The target was the endoribonuclease YbeY from a gammaproteobacterium, a member of an enzyme family involved in ribosomal RNA maturation. The binding site spanned a helix with exposed hydrophobic side chains, several strands rich in acidic residues, and a largely nonpolar loop. A 65-residue minibinder lay across it using two helices.

Target sequence: MLSDIGSFSVSLKPMTLSTTSRLRRFPIRTTTASMTPTIELDDACSDRWTPDHKFCHRIVEVACRVAGLHNDVTISLRFVDAWESLALNKRYREKSTATNVLSFPIGWPELVRDTMRSEPLGDIVICPIVVEAEAKEQMKNLEDHWSHMLVHGFYHLIGYDHITESESATMEALEVECLKKLGISNPYLIV

Starting binder: MSKEEIKERIETIKDIIEVQEEKYEKLLKQGSDSEEYKKQVKQLERFIARHRRYLEFYEELLRLQ

Predicted starting complex, target first:
Amino acid sequence: MLSDIGSFSVSLKPMTLSTTSRLRRFPIRTTTASMTPTIELDDACSDRWTPDHKFCHRIVEVACRVAGLHNDVTISLRFVDAWESLALNKRYREKSTATNVLSFPIGWPELVRDTMRSEPLGDIVICPIVVEAEAKEQMKNLEDHWSHMLVHGFYHLIGYDHITESESATMEALEVECLKKLGISNPYLIV
Amino acid sequence: MSKEEIKERIETIKDIIEVQEEKYEKLLKQGSDSEEYKKQVKQLERFIARHRRYLEFYEELLRLQ
Repeated sequence: MLSDIGSFSVSLKPMTLSTTSRLRRFPIRTTTASMTPTIELDDACSDRWTPDHKFCHRIVEVACRVAGLHNDVTISLRFVDAWESLALNKRYREKSTATNVLSFPIGWPELVRDTMRSEPLGDIVICPIVVEAEAKEQMKNLEDHWSHMLVHGFYHLIGYDHITESESATMEALEVECLKKLGISNPYLIV
Repeated sequence: MSKEEIKERIETIKDIIEVQEEKYEKLLKQGSDSEEYKKQVKQLERFIARHRRYLEFYEELLRLQ
């Protein structure tokens, strides 16, 4: 389904790694106000609008705060053409189609993670062609739909998933809370 | 981390590298003087290099198990 965000970590597909990530638990209340994510943005798309680094940073920063992260993190964000999206999706999800967003968490062991000043979380790969088509089909504001894709991909990187109904409800609640702080309506409501 | 989880990470990283190397080969065959082309080549080289470092890390982690 086009509203089915294709952000699956390959490491999550055949196993329940959802229970091993310390970052995927409900955040323990944190007062760290100065946490700032680092985004390494690779935008190879020149034929359509894509969000700039400032836009992406604001979205991810809010997502970090909602999740209660208190360590600095780094993410790789890559905007790709349909071929690259399809190639990754085929290997990752065994689907021969381009998809909106894929997330590839690194999944550092806890001992290694604790030695890092800025933890590299992994890659978020977004296909702007698919995102644009979905926004149009769903009659959503393009920037709002992009924001949802970024939030969704980020929460996959830190270990949230939607394999079970309970996991879906938890992850969707975080997404909705994050989007609300950004002034964006709940994307899971049927209009 | 279990030995099986480490192996799954390795397979995922290898898959990412293979797709990106194929993209890289396609880009080199195109060849261009444009700044957009040069940017894409550089970005992809950095992406591949980063994942090769992750692969080395996980392969060493597996060896130590």

All structures and effects on binding described here were computed, not measured in a laboratory. Each trial modified the best design so far, called the parent sequence, and was compared with it. Substitutions always refer to the binder.

Trial 1 combined E5->D/R50->Q. E5 had only grazed target T20, while R50, on the second helix, formed salt bridges with target E40 and D123 and a hydrogen bond to S76. Predicted affinity was far lower. Neither new residue kept a steady contact, and the binder shifted, its K23 leaving target D81 and approaching the like-charged R78. Removing a positive charge from an acidic patch was the likeliest cause.

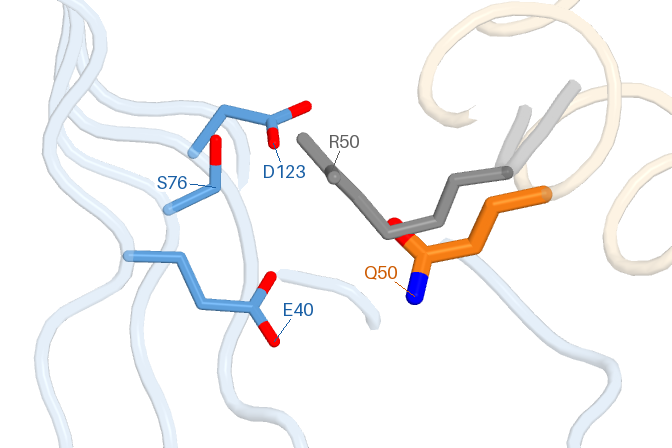
R50->Q beside target E40, S76 and D123, with the old side chain gray, the new one orange and target residues blue. These views use one predicted model apiece and draw its polar contacts as dashes; the description keeps to bonds found in a majority of the models.

Trial 2 tested R9->H/R50->N. R9, on the first helix, had hydrogen-bonded to the backbone of target I106, and R50 faced the acidic strands. This variant was predicted to bind much more weakly. It could not be placed reliably, so its contacts were unknown, but a second short, neutral replacement for R50 suggested that arginine's reach and charge mattered.

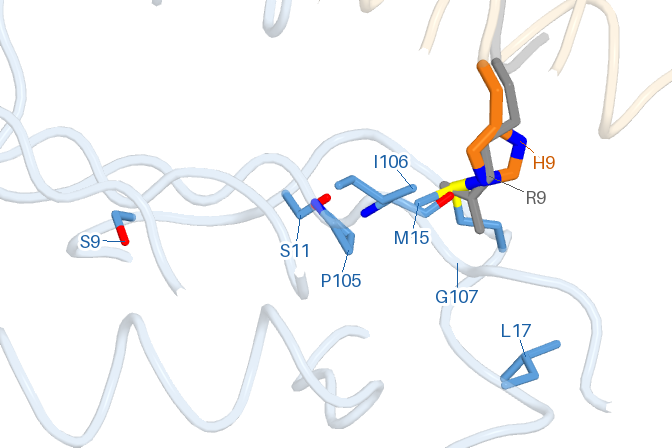
R9->H near target P105, I106 and G107.

Trial 3 introduced K26->M/Y58->W. K26 had rested against target W83, and Y58 hydrogen-bonded to the backbone of target I106 and G107. Predicted affinity increased, and both substitutions entered the parent sequence. M26 stayed on W83, while W58 traded the hydrogen bonds for packing along the target loop from I106 to P109. The larger ring probably buried more nonpolar surface, although its effect was not isolated.

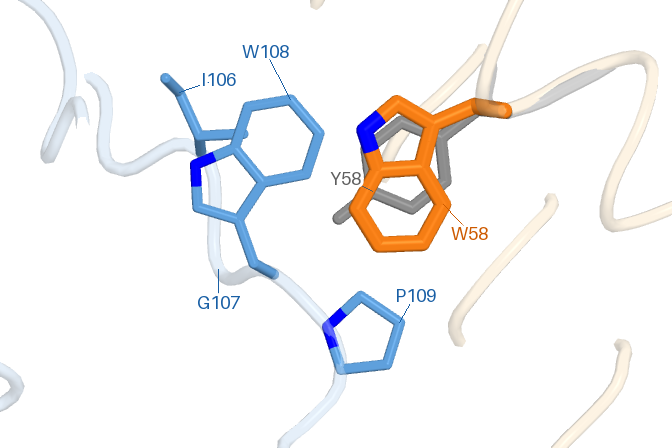
Y58->W with target I106, G107, W108 and P109.

Trial 4 made M1->P/V19->Y. M1 had brushed target G107, and V19 nestled against A87, L88 and R91 on the target helix. The pair was predicted to impair binding severely. No dependable binding arrangement emerged. Tyrosine may have been too bulky for a space that suited valine, though a contribution from the proline could not be excluded.

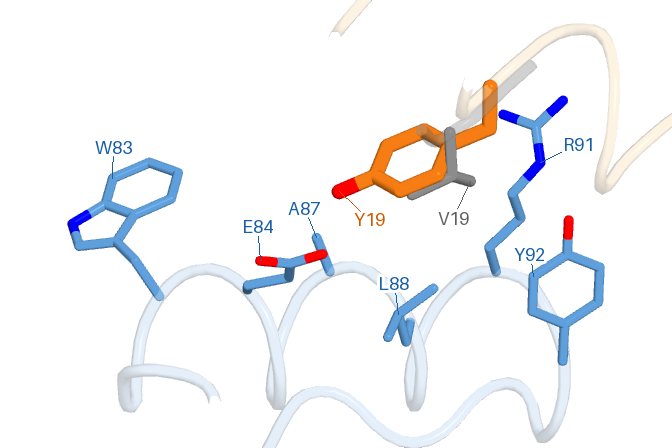
V19->Y among target W83, A87, L88, R91 and Y92.

In trial 5 the substitutions were D15->L/Q20->H. D15 had lain against target R91 and Y92, forming a salt bridge with the arginine, and Q20 hydrogen-bonded to target E84. The result was a better predicted binder and became the parent sequence. L15 gave up the salt bridge but still contacted both residues, while H20 kept the hydrogen bond and added packing on target L88. Leucine plausibly suited the tyrosine ring and the arginine's hydrocarbon stem, a reminder that charged residues also offer nonpolar surface.

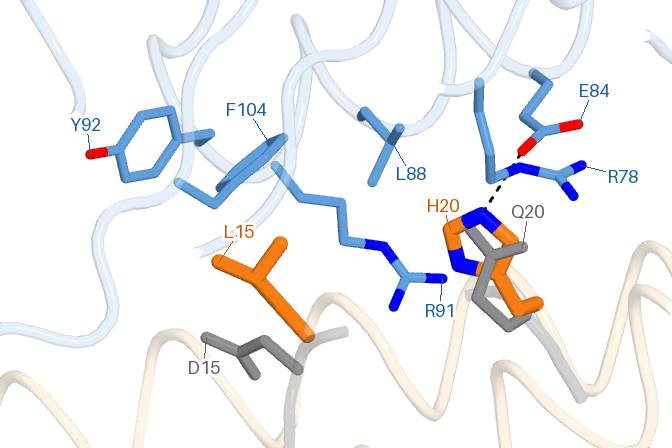
D15->L/Q20->H with target E84, L88, R91 and Y92.

Trial 6 examined E22->K/Q65->R. E22 had leaned on target W83, and the terminal Q65 had no stable partner. Predicted affinity was about the same, and the parent sequence was kept. The binder moved, but K22 still met W83 and R65 remained free. The tryptophan apparently accepted a long side chain of either charge.

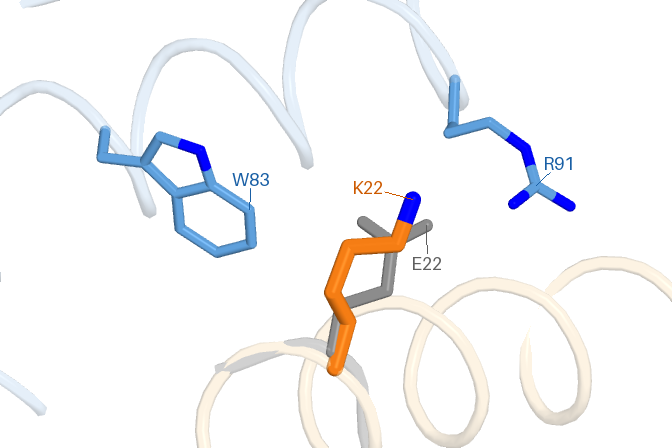
E22->K near target W83 and R91.

Trial 7 paired R9->Q/R46->E, replacing the arginine bonded to target I106 and another that formed a salt bridge with target D42. Predicted binding hardly changed, so neither was adopted. Q9 hydrogen-bonded to the backbone of target P105 and G107, and binder M1 reached target P109. E46 had no partner, and R50 lost its bridge to target D123. Either those salt bridges contributed little, or the new contacts compensated.

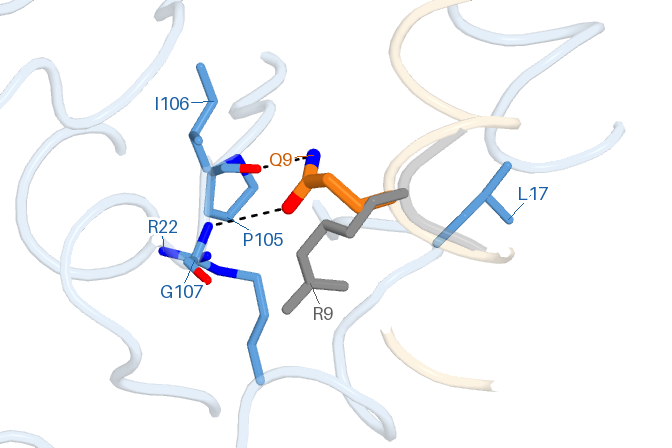
R9->Q beside target P105, I106 and G107.

Trial 8 applied R53->N/E60->K to second-helix residues with no lasting target contact. The variant was predicted to bind about as tightly as the parent sequence, which stayed in place. Neither replacement engaged the target. R50 again lost its bridge to target D123, suggesting that this link alone was dispensable.

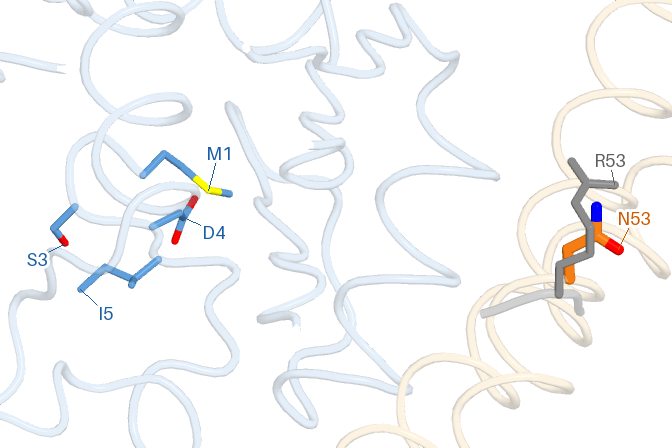
R53->N with target M1, S3, D4 and I5.

Trial 9 brought in E5->M/R9->M. E5 had no steady partner in the parent sequence, and R9 bonded to the backbone of target I106. Predicted affinity held level, and the pair was set aside. In a shifted arrangement, M5 lay against target R25 and F26, M9 against target F26 and I106, and binder M1 against target P109. Nonpolar packing may simply have offset the lost hydrogen bond.

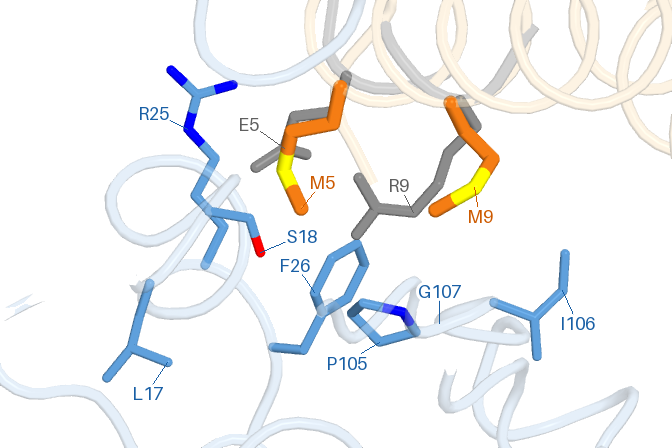
E5->M/R9->M with target R25, F26 and I106.

Trial 10 consisted of H20->A/M26->K. H20 had contacted target E84 and L88, and M26 target W83. There was no clear change in predicted affinity, and the parent sequence stood. A20 lost both contacts, K26 stayed on W83, and the binder shifted, breaking R50's bridge to target D123. This tolerance hinted that L15 and W58 accounted for more of the earlier gains than H20 and M26.

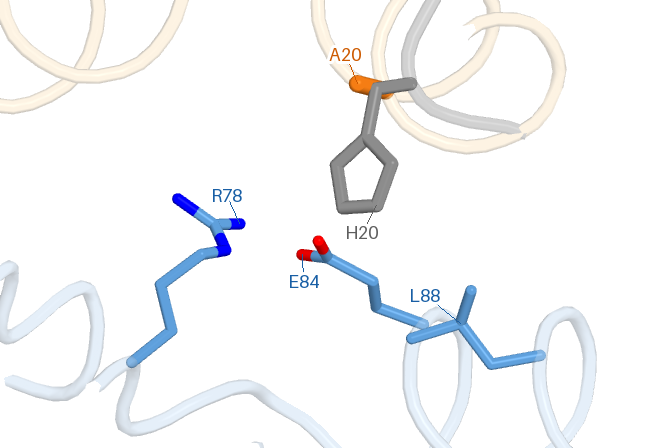
H20->A near target R78, E84 and L88.

Trial 11 tried M26->K/F57->I. M26 had covered target W83, and F57 packed against target W108, P109 and V112. The variant was a comparable predicted binder and was not retained. K26 held W83, but I57 reached only W108. As the binder moved, its K23 paired with target E84 while nearing R78, and its R46 and R50 lost their bridges to target D42 and D123, respectively. The contacts did not explain why these losses cost so little.

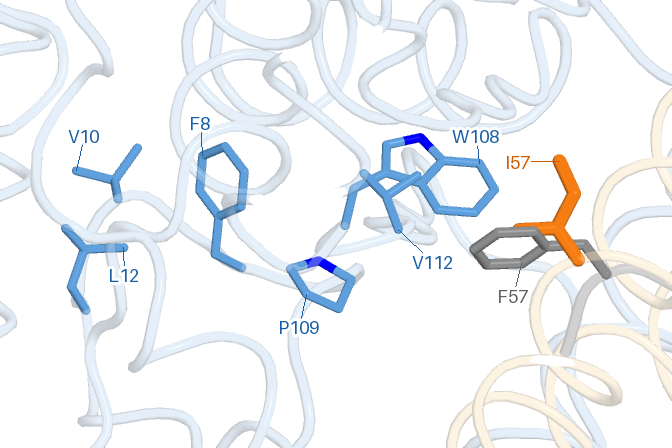
F57->I with target W108, P109 and V112.

Trial 12 used R53->N/F57->M, changing the unengaged R53 and the phenylalanine on target W108, P109 and V112. Predicted affinity was similar, leaving the parent sequence unchanged. N53 stayed free, M57 touched only W108, and R50's bridge to target D123 broke. However, a shift brought binder L61 onto P109 and V112 and binder Y54 onto target P120, so neighbors may have made up for the missing ring.

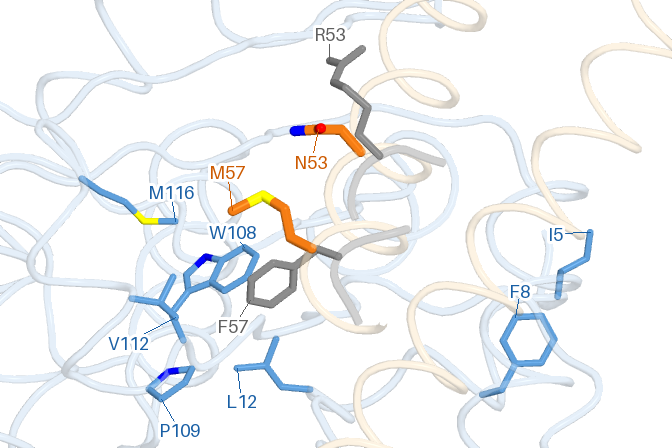
R53->N/F57->M with target W108, P109 and V112.

Trial 13 made S2->A/E5->A near the binder's N-terminus, where neither residue held the target steadily. The pair left predicted binding essentially unchanged and was dropped. Neither alanine made contact, and the loss of R46's bridge to target D42 again suggested that this interaction was minor.

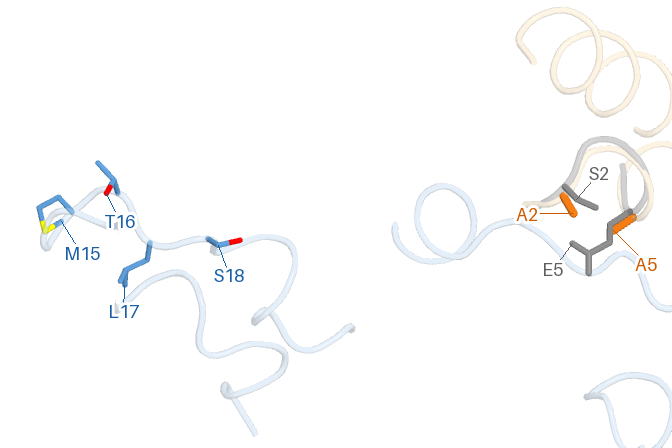
S2->A/E5->A near target M15, T16, L17 and S18.

Trial 14 combined I13->F/Q65->A, at positions lacking persistent target contacts. Predicted affinity stayed roughly where it was, and the parent sequence remained. The binder shifted and F13 reached target I106, while A65 touched nothing. An added hydrophobic contact was evidently no guarantee of a gain.

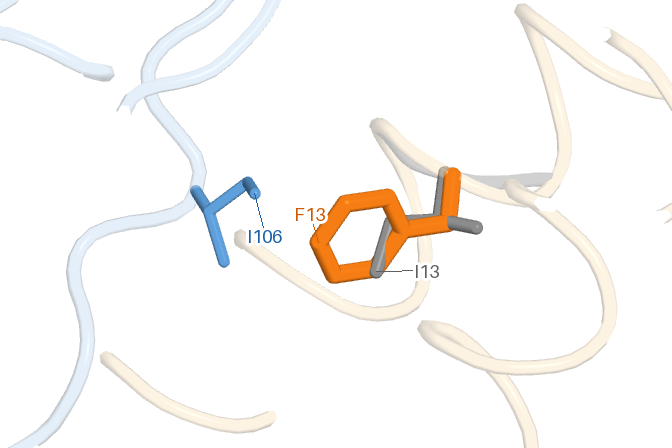
I13->F beside target I106.

Trial 15 tested M1->F/I16->R. M1 had skimmed target G107, and I16 sat against target F104. Predicted affinity decreased sharply, and the variant was discarded. F1 met target P109, while R16 contacted target Y92 and F104 and formed a salt bridge with D123. The binder shifted, bringing its L44 onto target R78. Burying a charge among aromatic rings probably cost more than the salt bridge returned, though F1 was not tested separately.

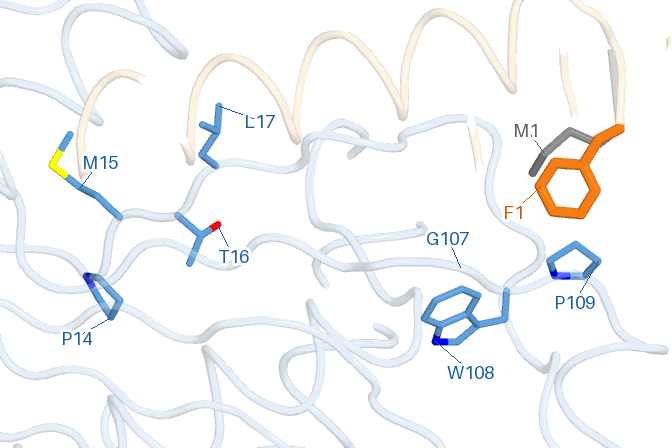
M1->F with target G107, W108 and P109.

The best design overall came from trial 5 and carried D15->L/Q20->H/K26->M/Y58->W. It was a far better predicted binder than the starting design, with a confidently modelled interface.

Final binder: MSKEEIKERIETIKLIIEVHEEKYEMLLKQGSDSEEYKKQVKQLERFIARHRRYLEFWEELLRLQ

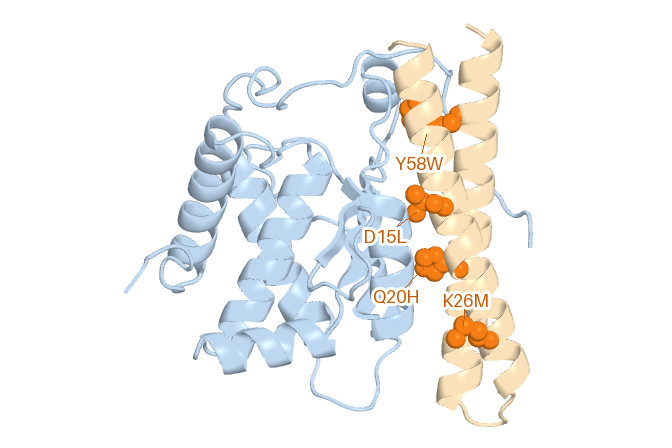
The final complex, with the target pale blue, the binder pale orange and side chains that differ from the start as orange spheres.

Taken together, the predictions favored a nonpolar first-helix face: leucine at binder position 15 against target R91 and Y92, isoleucine at 16 on target F104, and compact valine at 19 against target A87 and L88. On the second helix they favored arginine at 50, facing target E40, S76 and D123, and tryptophan at 58 along the target's I106 to P109 loop. Binder F47, H51 and Y54 also lined the interface but were never varied. Binder positions 9, 20, 22, 26, 46 and 57 tolerated alternatives, and extra contacts near the N-terminus brought no predicted gain. Because substitutions came in pairs, individual roles remained inferences, but the changes to avoid appeared to be a short, neutral residue at 50, a bulky ring at 19 and a charge at 16.